Target, a DUF2783 domain-containing protein from Betaproteobacteria: MQSKDLYAGALTLVLRHDLTGCAQSAHQAVDLLQRLAALPTADSDTRSLCEQMCERLLDEVEHAT

Starting nanobody (VHH): EVQLVESGGGLVQAGGSLRLFCAASGFTARNYIMAWLRQAPGKRREWVALITYLSYTEYADSVKDRFTISRDNAKNTVSLQMNSLKPEDTAIYFCARLGASGYALWGQGTQVTVSS

The site lay on the target's helices, between His27 and Glu62. In the nanobody, numbered sequentially, CDR1 residues Asn31 and Ile33 met target Gln34, and Asn31 also reached Leu58 and Glu62. CDR2 residues Thr52, Tyr53 and Leu54 hydrogen-bonded to target Asp31, while Tyr56 rested against Arg35. Ala100 of CDR3 contacted target Ser48 and Glu51.

All structures and outcomes here were computed, and no affinity was measured. Mutations were made in the nanobody, and each mutant was compared with the template, the best design up to that point.

Introducing Y56V brought a large decline in predicted binding. Tyr56 had lain against target Arg35, whereas the valine mutant could not be docked reliably. An aromatic ring offers arginine a broad face that a short, branched side chain probably cannot replace.

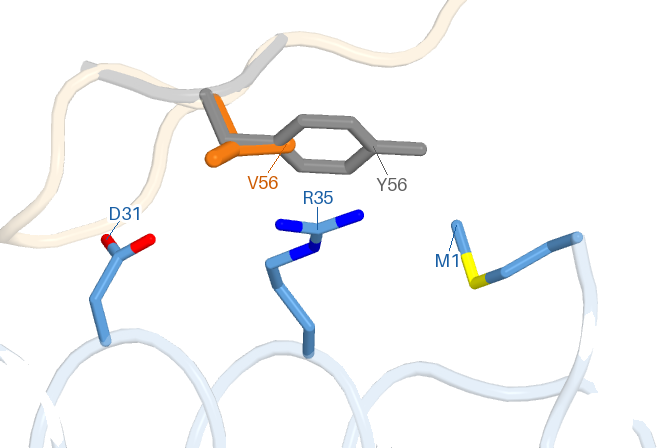
Y56V on the template's pose near target Asp31 and Arg35, with the old side chain gray, the new one orange and target residues blue. Dashes in these pictures mark polar contacts in a single prediction; only those that persist from model to model count as bonds in the text.

Engineered into the template, Y56I greatly loosened modelled binding. Again no dependable pose emerged, suggesting that a little more aliphatic bulk was no substitute for tyrosine against target Arg35.

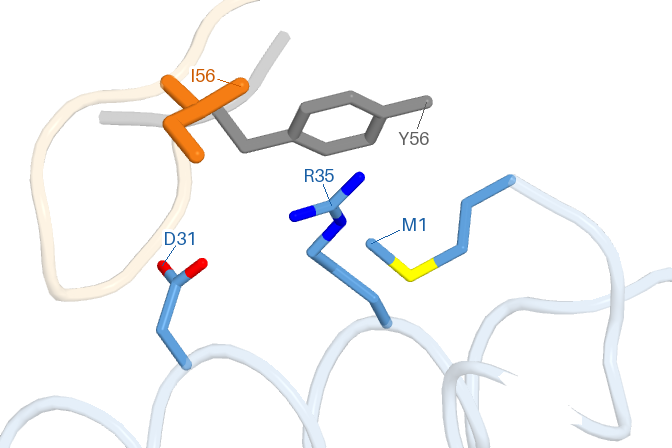
Y56I beside target Met1, Asp31 and Arg35.

According to the model, Y56E likely diminished binding severely. Glutamate could in principle pair with target Arg35, but it gave up the ring and put negative charge near target Asp31. The binding mode became uncertain, and Tyr56 was kept.

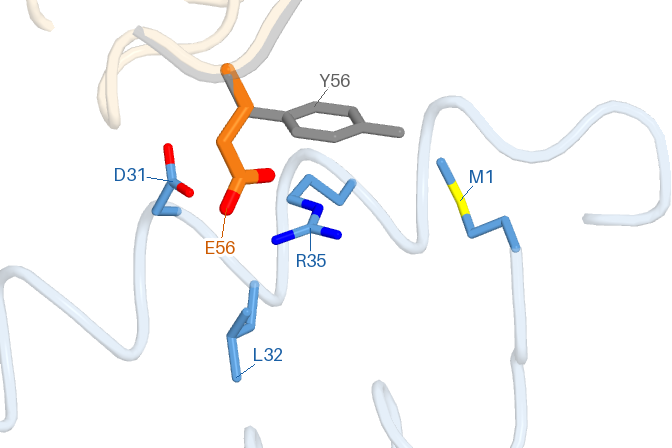
Y56E on the template's pose, with target Asp31, Leu32 and Arg35.

T52K produced a large loss in predicted binding. Thr52 had hydrogen-bonded to target Asp31 and leaned on Gln34; the lysine mutant had no reliable placement. Although its charge complemented the aspartate, lysine may have been too long for the space.

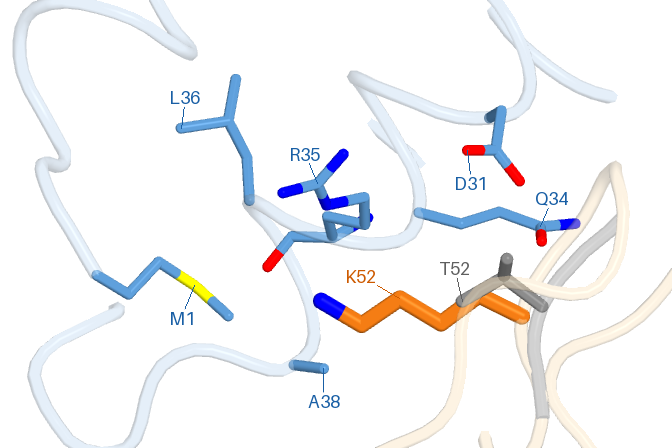
T52K on the template's pose, among target Asp31, Gln34, Arg35 and Ala38.

Introducing N31K+Y32V+G99Y improved predicted binding. Lys31 kept the backbone hydrogen bond to target Gln34 and the contact with Leu58, and replaced the hydrogen bond to Glu62 with a salt bridge. Positions 32 and 99 only grazed target Gln34 and Glu51, respectively, before and after. Ala100 gained packing on target Arg47, while Thr52 lost its contact with Gln34. Credit could not be assigned from this mutant alone, and all three mutations entered the template.

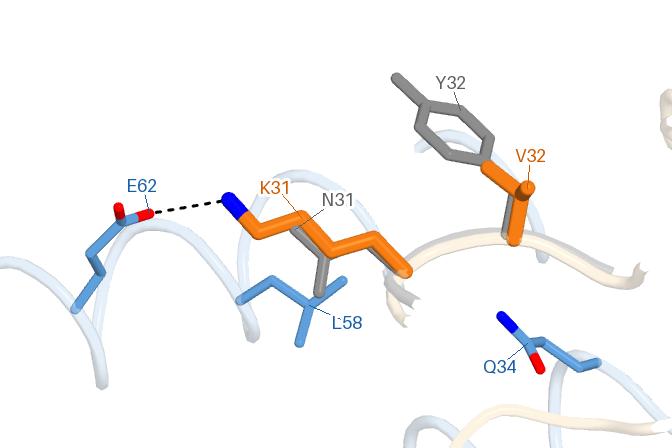
N31K+Y32V with target Gln34, Leu58 and Glu62.

In this template, S101P loosened modelled binding. Ser101 had brushed target Glu51, whereas proline made no persistent contact, although Tyr99 now packed on Glu51. Proline restricts the backbone and lacks an amide hydrogen, so it may have disturbed the shape of CDR3.

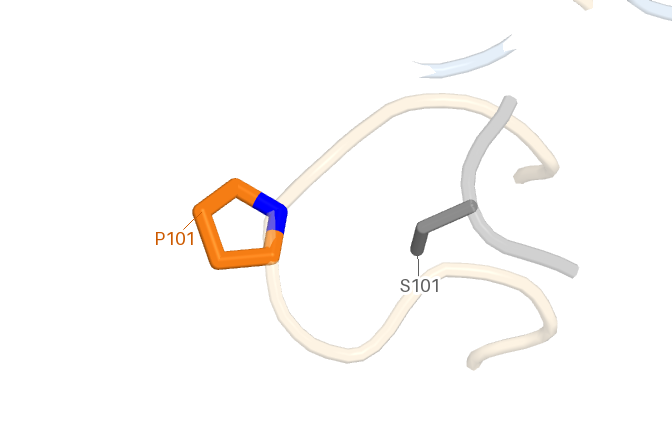
S101P, with the earlier binder superimposed on the new pose.

The model indicated that the reversion Y99G likely enhanced binding. Tyr99 had scarcely reached target Glu51, but Gly99 formed a backbone hydrogen bond to Arg47. Leu98 gained packing on target Ala37 and Arg47, while Ala100 lost its packing on Arg47. Removing the ring probably let the loop settle against the helices. The template now carried only N31K+Y32V, which placed the earlier gain within that pair.

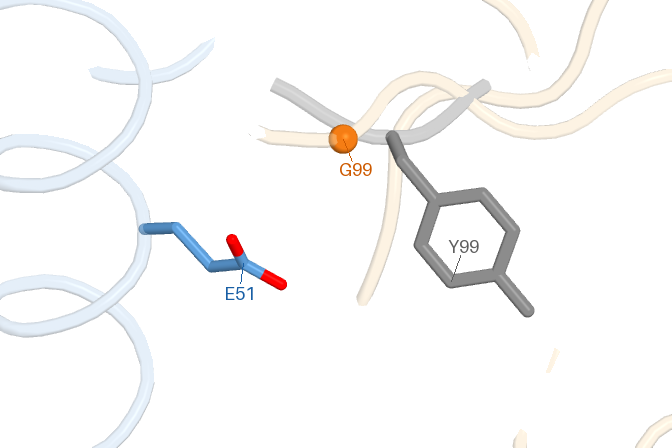
Y99G near target Glu51.

T52S+L98D+S101F produced a large loss in computed binding. In the template, Thr52 bonded to target Asp31, Leu98 covered Ala37, Ala38 and Arg47, and Ser101 lay at the fringe of Arg47. The mutant yielded no trustworthy complex. A carboxylate against two alanines was a plausible liability, but none of the three mutations was tested alone.

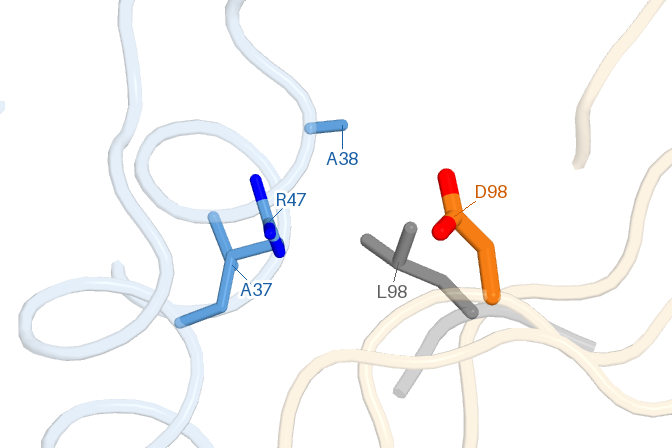
L98D on the template's pose, facing target Ala37, Ala38 and Arg47.

Introducing G102R led to a decline in predicted binding. Gly102 had only skimmed target Arg47. The new arginine hydrogen-bonded to the backbone of target Ala37, Leu39 and Pro40, but also packed on Arg47, bringing like charges together. Ala100 gained a backbone bond to target Glu51, while Leu98 and Gly99 both lost their hold on Arg47. The added bonds apparently did not repay that loss.

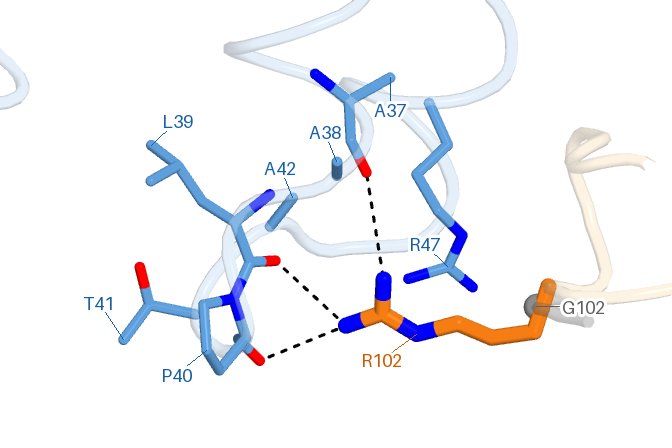
G102R beside target Ala37, Leu39, Pro40 and Arg47.

Engineered into the same template, G102W weakened modelled binding. Tryptophan filled in against target Ala38, Pro40 and Arg47, Thr52 regained Gln34, and Ala100 bonded to Glu51. However, Leu98 came away from Ala37 and Arg47, and the Gly99 bond to Arg47 disappeared. Since tryptophan is neutral, charge repulsion alone seemed insufficient to explain the results at this position.

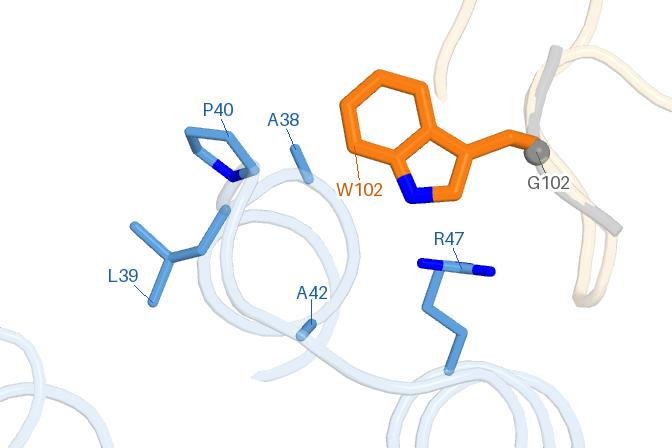
G102W with target Ala38, Pro40 and Arg47.

By the model's estimate, G102Y likely diminished binding. Tyrosine packed on target Arg47, again at the expense of the Leu98 contact and Gly99 backbone bond to that residue. In this template, large side chains at 102 appeared to compete with their own loop for Arg47.

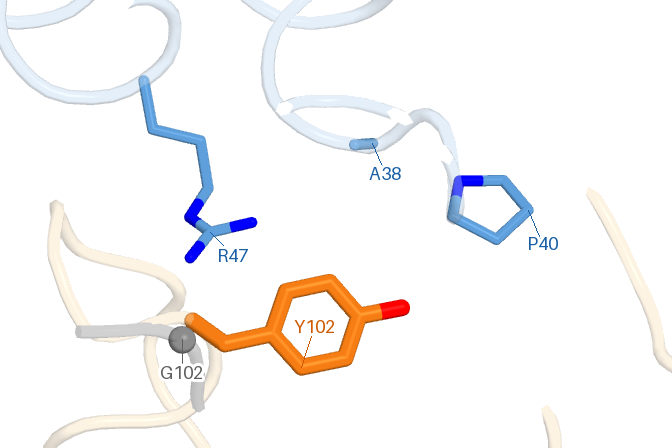
G102Y near target Ala38, Pro40 and Arg47.

I33V produced a gain in predicted binding. Valine packed on target Gln34 as isoleucine had, and Thr52 recovered its own contact with Gln34. Trimming one carbon may have let CDR1 and CDR2 fit together more closely around the glutamine. Val33 was carried forward.

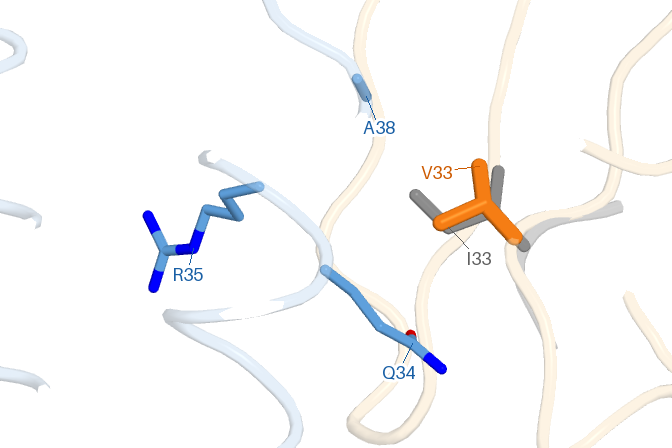
I33V with target Gln34, Arg35 and Ala38.

Introducing S101T gave no appreciable shift in predicted binding. Both serine and threonine made only glancing contact with target Arg47, so the extra methyl group probably had little to engage. The template retained Ser101.

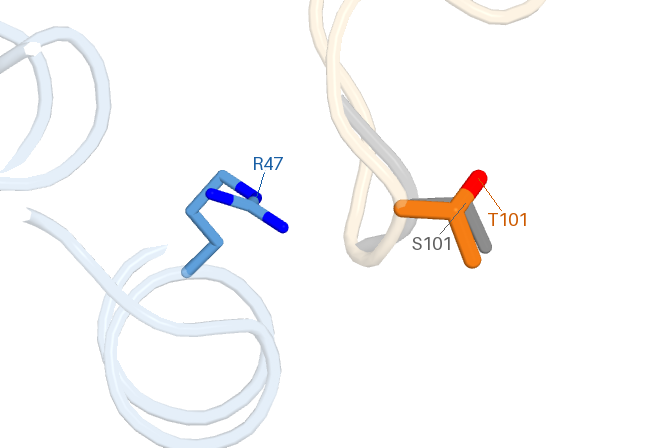
S101T near target Arg47.

Placed in the template, L50F+L54I+Y56F greatly loosened modelled binding. Phe50 packed on target Ala38, which Leu50 had hardly reached, and Phe56 stayed on Arg35. Ile54 kept its packing and backbone bond to target Asp31 but lacked leucine's contact with Gln28, and Tyr53 lost its backbone bond to Asp31. A poorer fit of CDR2 along the helix was a possible cause, though the individual mutations, including removal of the Tyr56 hydroxyl, were not separated.

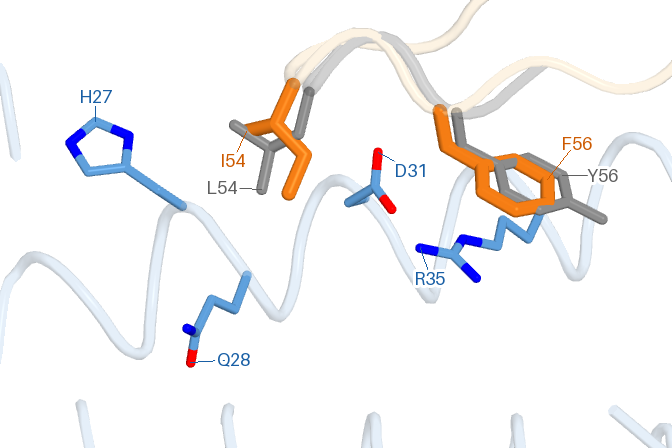
L54I+Y56F with target His27, Gln28, Asp31 and Arg35.

According to the model, the reversion K31N likely had little effect on binding. Asparagine preserved the backbone bond to target Gln34 and the packing on Leu58, without the salt bridge to Glu62. That bridge therefore seemed dispensable, pointing to Y32V as the likelier source of the earlier gain, although the slight contact at position 32 did not explain why. Lys31 stayed in the template.

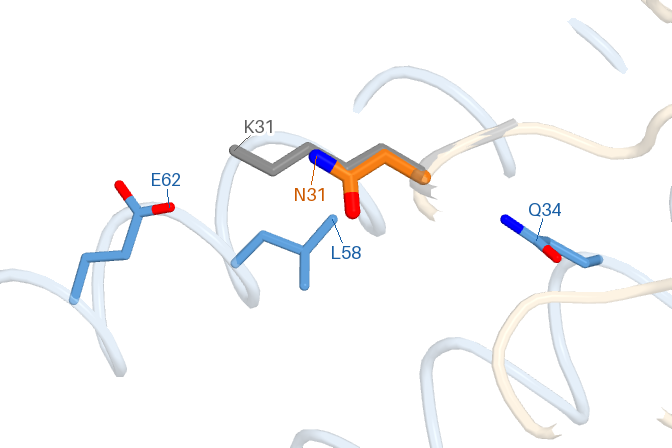
K31N with target Gln34, Leu58 and Glu62.

V33A produced a loss in computed binding. Alanine still touched target Gln34, and Leu50 gained packing on Ala38, so no missing contact accounted for the decline. Alanine may have underfilled a space that valine fitted and isoleucine crowded.

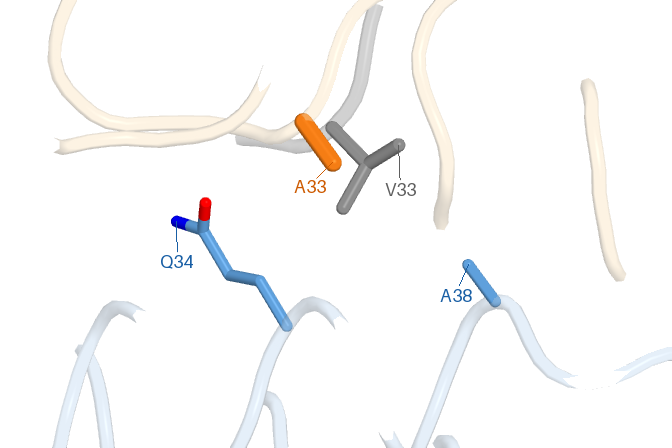
V33A beside target Gln34 and Ala38.

Introducing G102Y again, now alongside Val33, left predicted binding about the same. Tyrosine packed on target Arg47, where glycine had been marginal, this time without displacing Leu98 or Gly99. Its earlier penalty thus appeared to depend on context, but it offered no advantage and Gly102 was retained.

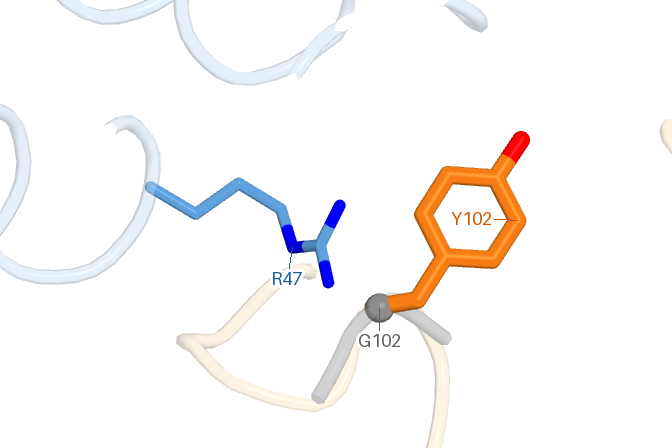
G102Y in the Val33 template, beside target Arg47.

The best design carried N31K+Y32V+I33V, and its confidently modelled interface was predicted to bind far better than that of the starting nanobody.

Final nanobody: EVQLVESGGGLVQAGGSLRLFCAASGFTARKVVMAWLRQAPGKRREWVALITYLSYTEYADSVKDRFTISRDNAKNTVSLQMNSLKPEDTAIYFCARLGASGYALWGQGTQVTVSS

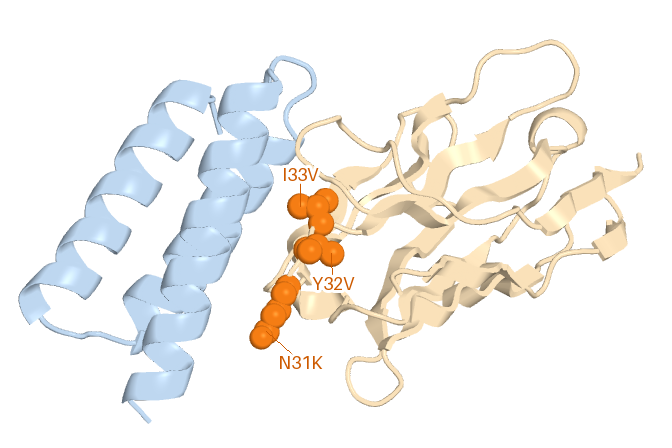
The final complex, with the target pale blue, the binder pale orange and side chains differing from the start as orange spheres.

Overall, the predictions favored a CDR2 fitted closely to the target helix from His27 to Arg35. The compact, polar Thr52 bonded to target Asp31; Tyr53 bonded to His27 and covered Val30 and Leu58; Leu54 lay on Gln28 and Asp31; and the Tyr56 ring met Arg35. In CDR1, they favored a medium-sized hydrophobic valine at 33 against target Gln34, accepted lysine or asparagine at 31, and probably preferred valine to tyrosine at 32. In CDR3, they favored the nonpolar Leu98 over target Ala37 and Ala38, followed by the small Gly99 and Ala100, whose backbones bonded to Arg47. Serine or threonine served at 101.

The predictions disfavored valine, isoleucine or glutamate at 56, lysine at 52, alanine at 33, tyrosine at 99, proline at 101, and the combinations T52S+L98D+S101F and L50F+L54I+Y56F. Large residues at 102 were neutral at best, and added contacts did not help when they displaced the loop's existing hold on target Arg47.